Antibody variants against a GIY-YIG nuclease family protein

The target was a GIY-YIG nuclease family protein: MKGSYILIAEIDKPKRIKIGKLGEIYFKKGYYAYVGSALNSLEKRIGRHIRKEKKIRWHIDYLLQHASIKKIFYKEGDEREECMIASKFDLNYIPKFGSSDCNCKSHLFYSKNMVSIEKIIKKIGMKEWVKN

The starting antibody Fv, numbered sequentially along each chain, was: VH: EVQLVESGAEVKKPGSSVKVSCKASGDSFSRAAISWVRQAPGQGLEWMGGIFPLFNEINYAQKFQGRVTITADESTSTAYMELSSLRSEDTAVYYCARTPDGADFPMVQYGPFYVWGQGTTVTVSS VL: QSALTQPASVSGSLGQSVTISCTGSSSNIGKYDYVSWYQQHPGKAPNLMIYDDIRPSGVSNRFSGSKSGNTASLTISGLQAEDEADYYCSSLATADTWVFGGGTKLTVL

Backbone model:
Amino acid sequence: MKGSYILIAEIDKPKRIKIGKLGEIYFKKGYYAYVGSALNSLEKRIGRHIRKEKKIRWHIDYLLQHASIKKIFYKEGDEREECMIASKFDLNYIPKFGSSDCNCKSHLFYSKNMVSIEKIIKKIGMKEWVKN
Amino acid sequence: EVQLVESGAEVKKPGSSVKVSCKASGDSFSRAAISWVRQAPGQGLEWMGGIFPLFNEINYAQKFQGRVTITADESTSTAYMELSSLRSEDTAVYYCARTPDGADFPMVQYGPFYVWGQGTTVTVSS
Amino acid sequence: QSALTQPASVSGSLGQSVTISCTGSSSNIGKYDYVSWYQQHPGKAPNLMIYDDIRPSGVSNRFSGSKSGNTASLTISGLQAEDEADYYCSSLATADTWVFGGGTKLTVL
């Protein structure tokens, strides 16, 4: 299926992580919401993010070497909606993370509290990805 | 290690403009944001806006939108703030302030105000 | 009328502790996780004391910051004469804009 997705990843203690050409970035303990799209297959894209072993290609790949995915949400659709979805996150963000090919300020948002992220996702109307 | 040096004091007439410079030294200019903060005599601090040179992104406080222009020149490691249509209530000390490098502190937009310039006194009088 | 409310003044005796409050709303302090605190002595530029719960290099461990709901607090323990200054809190007002509290004058008795 095609569509957009959100990963909620946890950093369990402060870390400095090199994020490709963005350089080293300090990550606080807490929760990070990453907004992405998969116009070929949501299943394959989400499966790739869950896998430990993969070739590093995107900013999110660097982060996921150090963070654990806690929850995943999705929305079916044939159109690229990731920038529209990202615009709904009125939270702290990592500038230009995952947005080098668009005019969005970021695709990675931060909160100490997962509930703050989940409230935004619920308002957007995305479904939880329940997968083994 | 990082230092910010601002341009000298200015006396201006109402209706004119002022442009304050802020020269950074000590580390990579583009990896941190420069904010402008003013303080009128006997008053508190007021954030005016900031620039993030690496991303060429600029944001202004709503109060100053339309009157303030913030720019940066990476080749000279210098940020500028220009305030137009000056009024007597614009009499203040104007500070530039720099965020830490994103490797040392959590990246947040245009803050915290980690390293401060010495301040530029702007007096608006007839 | 700042969006962040601080007491106009607080006082404490040498060697004791004082807490300065900064109260905002669910649209600023309650939403964002990056409250910062600044010390300003007369005629000087402000100095960053606390950013969230992080103390910059060179700031005494007598200074600590905390946050609960819409209120942030700066605590100064073991008060010294040089702690007498104005203190400002700051928070994001939107994802891209900042606001300061009105400031608190600390008097050391």

All structures and binding outcomes described here were predicted by computation, and none was measured.

The first mutant had glutamine in place of VL Asp52 and valine in place of VL Ile54, both in CDR-L2. The aspartate had formed salt bridges with target Lys28 and Lys112, and the isoleucine had rested against target Tyr26. With both substitutions in the starting design, which served as the baseline, predicted binding weakened. No reliable pose emerged. Removing a negative charge beside two lysines was a plausible cause, but the shorter valine could also have contributed.

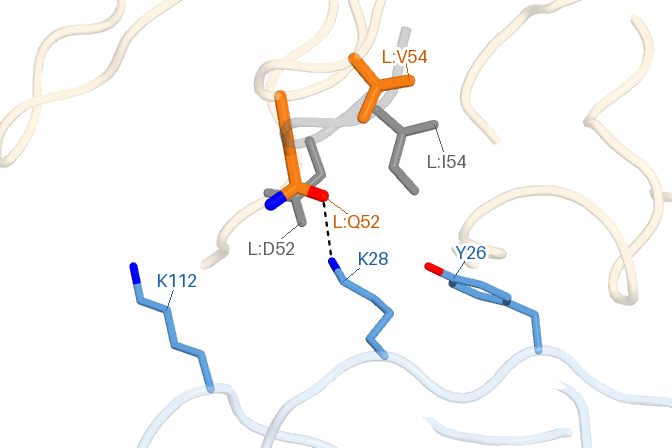
Glutamine in place of VL Asp52 and valine in place of VL Ile54, with old side chains gray, new ones orange, and target Tyr26, Lys28 and Lys112 blue. Here and below, any dashes link polar atoms that lie close in one sampled model; the text counts only contacts that most of the models share.

Glycine was tried in place of VH Gln109, a CDR-H3 residue that lay against target Tyr93. Modeling suggested that this mutant lost much of its affinity, and it could not be placed on the target with confidence. Glycine probably both removed the packing and loosened the loop.

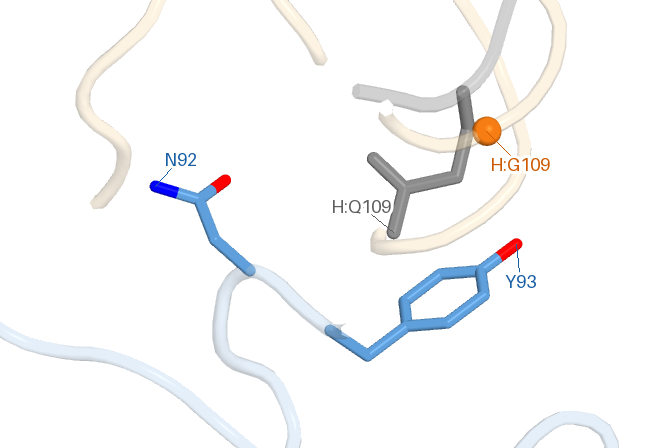
Glycine in place of VH Gln109, near target Asn92 and Tyr93.

Leucine went in place of VL Ala95 in CDR-L3, where the alanine also touched target Tyr93. Predicted binding deteriorated, and the starting design remained the baseline. With no trustworthy pose to inspect, the reason was uncertain, though a spot that suited a methyl group may have been too tight for leucine.

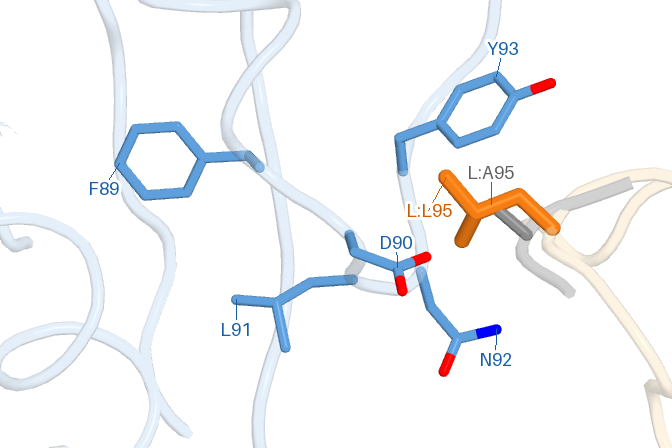
Leucine in place of VL Ala95, beside the target stretch from Phe89 to Tyr93.

The next mutant had isoleucine in place of VH Gly102 in CDR-H3, whose backbone was hydrogen bonded to that of target Tyr26. The computed verdict was favorable, and this mutant became the baseline. Isoleucine kept the backbone bond and added packing against target Ile25. That hydrophobic contact on a target strand apparently outweighed the loss of packing between VL Tyr32 and target Asn92, and between VL Tyr34 and target Tyr110.

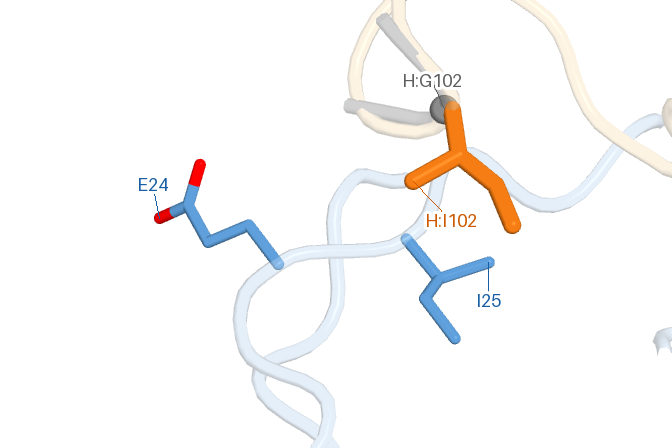
Isoleucine in place of VH Gly102, near target Glu24 and Ile25.

Glutamate was then put in place of VH Phe55, a CDR-H2 ring that sat against target Leu22, Pro95 and Lys96. The substitution produced weaker predicted binding and was dropped. Glutamate touched only Lys96, although VH Phe52 picked up a contact with target Pro95. No salt bridge formed to the new carboxylate, which was probably a poor substitute for a ring covering nonpolar surface.

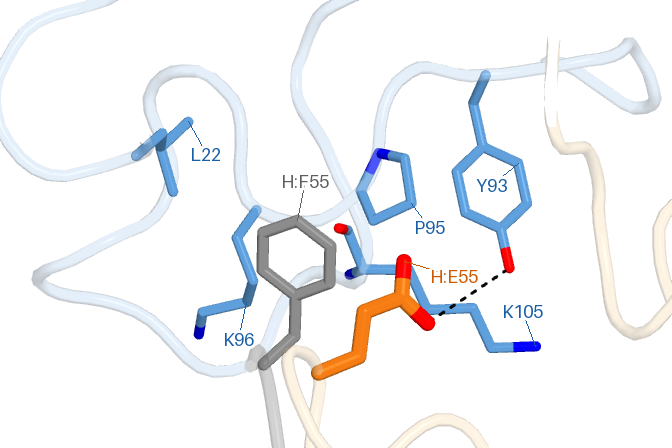
Glutamate in place of VH Phe55, with target Leu22, Tyr93, Pro95, Lys96 and Lys105.

Another mutant carried phenylalanine in place of VH Gln109, the neighbor of target Tyr93. The model expected essentially unaltered binding, so glutamine stayed. The ring reached both Tyr93 and Pro95 of the target, but several VL contacts disappeared, including the salt bridge from VL Asp52 to target Lys28. The gains and losses may have cancelled.

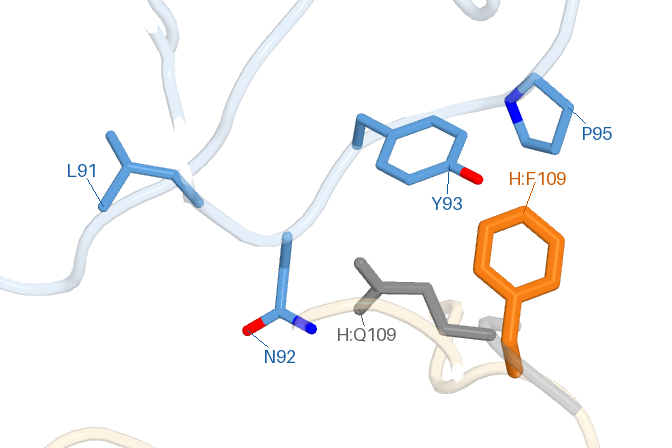
Phenylalanine in place of VH Gln109, with target Leu91, Asn92, Tyr93 and Pro95.

Phenylalanine was also tried in place of VH Met107 in CDR-H3, which in this baseline only grazed target Tyr93. When it was introduced, predicted binding improved, and the substitution joined VH Ile102 in the baseline. The ring settled against target Pro95. Aromatic rings often pack well on proline, and the stiffer side chain likely made a steadier contact than methionine had.

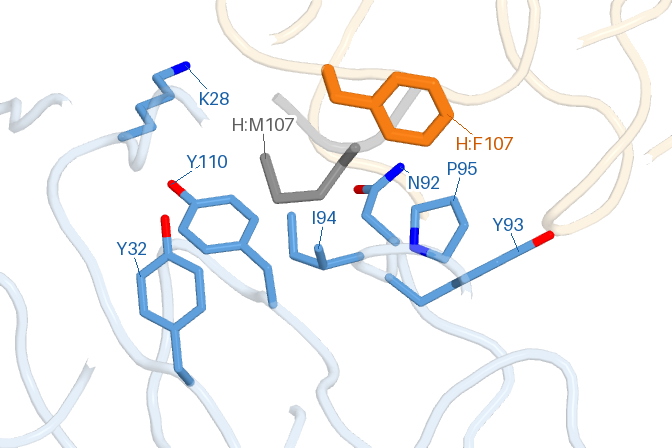
Phenylalanine in place of VH Met107, with target Lys28, Tyr32, Asn92 through Pro95, and Tyr110.

Glutamate went in place of VH Asp104, a CDR-H3 residue that formed a salt bridge with target Arg16. Modeling suggested that the antibody retained its affinity, and the baseline did not change. Glutamate made the same bridge, so the flexible arginine presumably accommodated either length of acidic side chain.

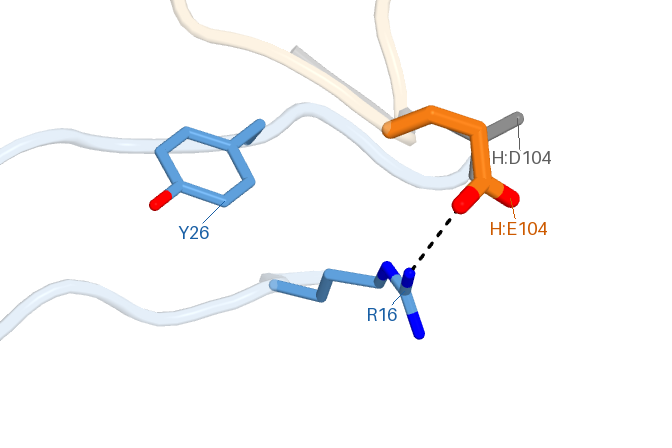
Glutamate in place of VH Asp104, near target Arg16 and Tyr26.

Tyrosine was put in place of VL Asp52, which was paired with target Lys28 and Lys112. Binding deteriorated in the prediction, and the mutant was set aside. The tyrosine merely brushed Lys28, and both salt bridges were gone. VH Phe107 gained a backbone hydrogen bond to target Asn92 and packing against target Ile94, but these apparently did not make up for the missing charge.

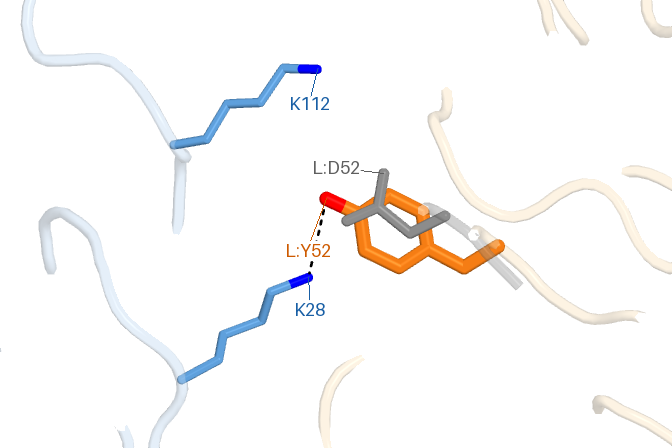
Tyrosine in place of VL Asp52, beside target Lys28 and Lys112.

Glutamate in place of VL Asp52 put a longer acid next to the same two target lysines. The computed verdict was neutral, and aspartate was kept. Glutamate bridged to Lys28 alone. Elsewhere, VL Tyr34 gained a hydrogen bond to target Asn92, and VL Asp96 stopped packing against target Lys105. Set beside the glutamine and tyrosine mutants, this suggested that a negative charge near target Lys28 mattered more than the bridge to Lys112.

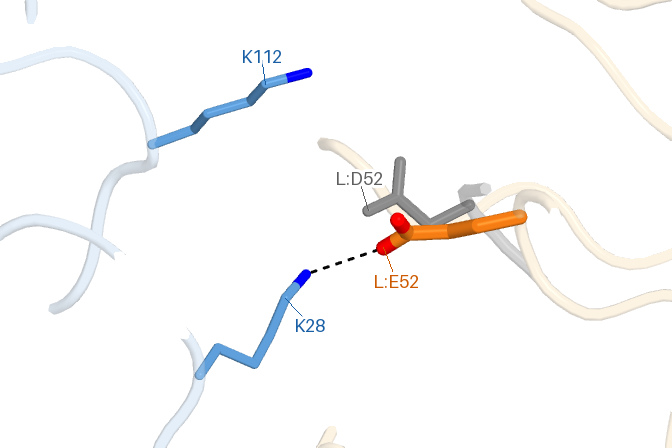
Glutamate in place of VL Asp52, beside target Lys28 and Lys112.

A double mutant had asparagine in place of VH Arg31 in CDR-H1 and aspartate in place of VH Ile102. The arginine had hydrogen bonded to the backbone of target Leu22 and Glu24, while the isoleucine had packed against target Ile25 and shared a backbone bond with target Tyr26. The pair produced far weaker predicted binding and was discarded. No dependable pose was found. Asparagine may have been too short to reach the strand, and aspartate would have put a charge against a hydrophobic side chain, but their effects could not be separated.

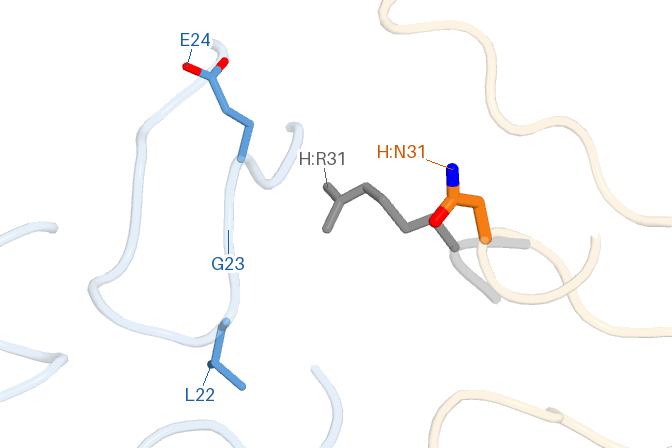
Asparagine in place of VH Arg31, near target Leu22, Gly23 and Glu24.

The next mutant combined phenylalanine in place of VL Tyr32 in CDR-L1 with lysine in place of VL Leu92 in CDR-L3. The tyrosine had packed against and hydrogen bonded to target Asp90, and the leucine had scarcely reached target Asn92. Given both substitutions, the model expected greatly improved binding, and both entered the baseline.

VL Phe32 now lay against target Leu91, and VL Lys92 hydrogen bonded to target Asn92. VH Phe107 left target Pro95 and gained contacts with target Lys28, Asn92 and Tyr93. VL Asp52 lost its bridge to target Lys112, and VL Asp96 its packing against target Lys105. Each new side chain suited its partner, a nonpolar ring on leucine and a donor beside an amide, but the gain could not be assigned to either one or to the rearranged CDR-H3 contacts.

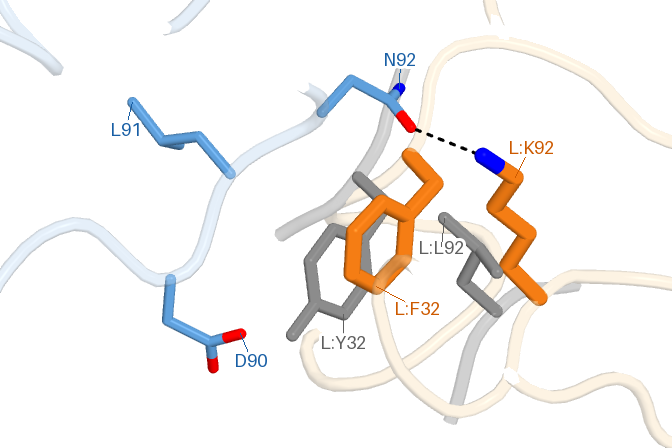
Phenylalanine in place of VL Tyr32 and lysine in place of VL Leu92, with target Asp90, Leu91 and Asn92.

Phenylalanine in place of VH Gln109 was tried again on this baseline, where the glutamine touched target Tyr93 and Pro95 and hydrogen bonded to the Tyr93 backbone. Introduced here, it weakened predicted binding and was not kept. The ring preserved the packing but could not make the hydrogen bond. VH Glu57 also stopped packing against target Lys96, while VH Phe107 reached target Tyr32 and VL Phe32 reached target Asp90. A previously neutral substitution had probably become costly because glutamine now had a polar bond to lose.

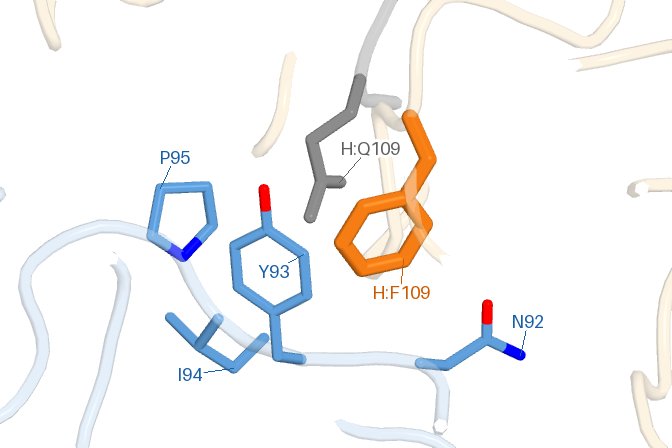
Phenylalanine in place of VH Gln109, with target Asn92, Tyr93, Ile94 and Pro95.

Valine went in place of VH Phe107, which by now sat among target Lys28, Asn92, Tyr93, Ile94 and Tyr110. Modeling suggested a loss of affinity, so phenylalanine stayed. Valine held no consistent contact with the target and was probably too short to fill the site. VH Glu57 also lost its hold on target Lys96, and VH Gln109 parted from target Pro95. New contacts from VH Val108 to target Asn92 and from VL Tyr34 to target Tyr110 seemed insufficient to compensate.

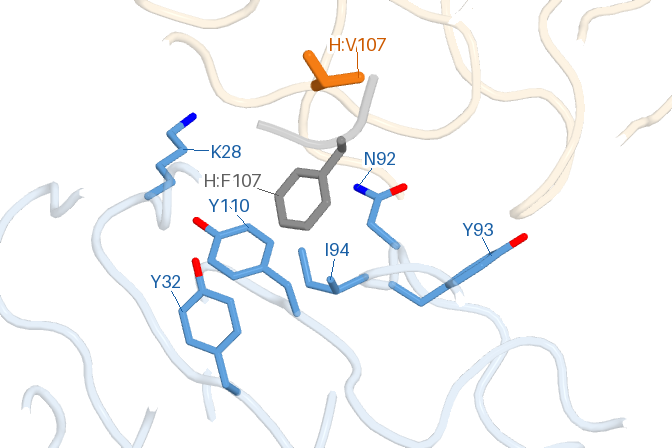
Valine in place of VH Phe107, with target Lys28, Tyr32, Asn92, Tyr93, Ile94 and Tyr110.

Another mutant had tyrosine in place of both VH Glu57 in CDR-H2 and VH Phe105 in CDR-H3. The glutamate had packed against target Lys96 in a salt bridge, and the phenylalanine had only skimmed target Tyr26. Predicted binding remained comparable, and the baseline stood. VH Tyr57 lay against target Pro95, Lys96 and Lys105 and hydrogen bonded to the Lys105 backbone, while VH Tyr105 stayed marginal. VH Asn59 gained a hydrogen bond to target Lys105 and VH Ile102 reached target Pro95, but VH Phe55 lost target Leu22. The added contacts may simply have offset that loss and the missing salt bridge.

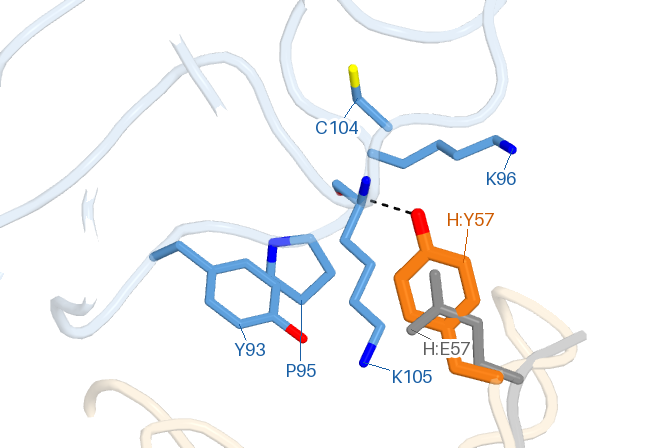
Tyrosine in place of VH Glu57, with target Tyr93, Pro95, Lys96, Cys104 and Lys105.

The best design overall carried VH Ile102, VH Phe107, VL Phe32 and VL Lys92. It was predicted to bind far better than the start, through a confidently modeled interface, and its sequence was: VH: EVQLVESGAEVKKPGSSVKVSCKASGDSFSRAAISWVRQAPGQGLEWMGGIFPLFNEINYAQKFQGRVTITADESTSTAYMELSSLRSEDTAVYYCARTPDIADFPFVQYGPFYVWGQGTTVTVSS VL: QSALTQPASVSGSLGQSVTISCTGSSSNIGKFDYVSWYQQHPGKAPNLMIYDDIRPSGVSNRFSGSKSGNTASLTISGLQAEDEADYYCSSKATADTWVFGGGTKLTVL

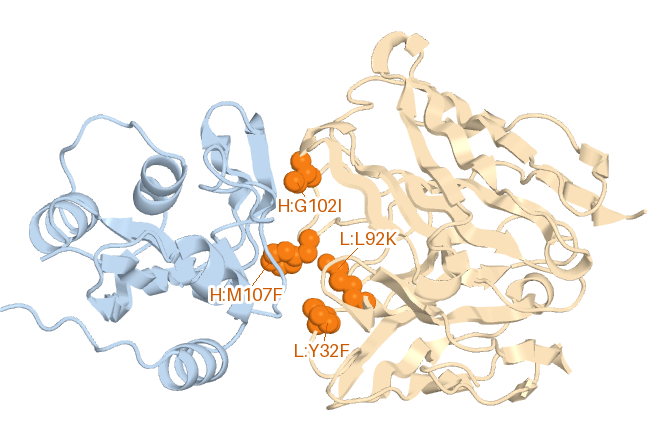
The whole final complex, with the target pale blue, the antibody pale orange and side chains that differ from the start as orange spheres.

The predictions favored a binder that held two stretches of the target. Along Leu22 to Tyr26, that meant backbone hydrogen bonds from VH Arg31 and a hydrophobic side chain at VH 102 against target Ile25. Along Asp90 to Lys96, it meant aromatic rings at VH 55 and VH 107, a hydrogen-bonding glutamine at VH 109, a small residue at VL 95, and VL Phe32 and Lys92 taken as a pair. Either acid served at VL 52, facing target Lys28, and at VH 104, while the salt bridge from VH Glu57 appeared replaceable. The predictions argued against removing the charge at VL 52, shrinking VH 107 or VH 109, enlarging VL 95, putting an acid at VH 55, or combining asparagine at VH 31 with aspartate at VH 102.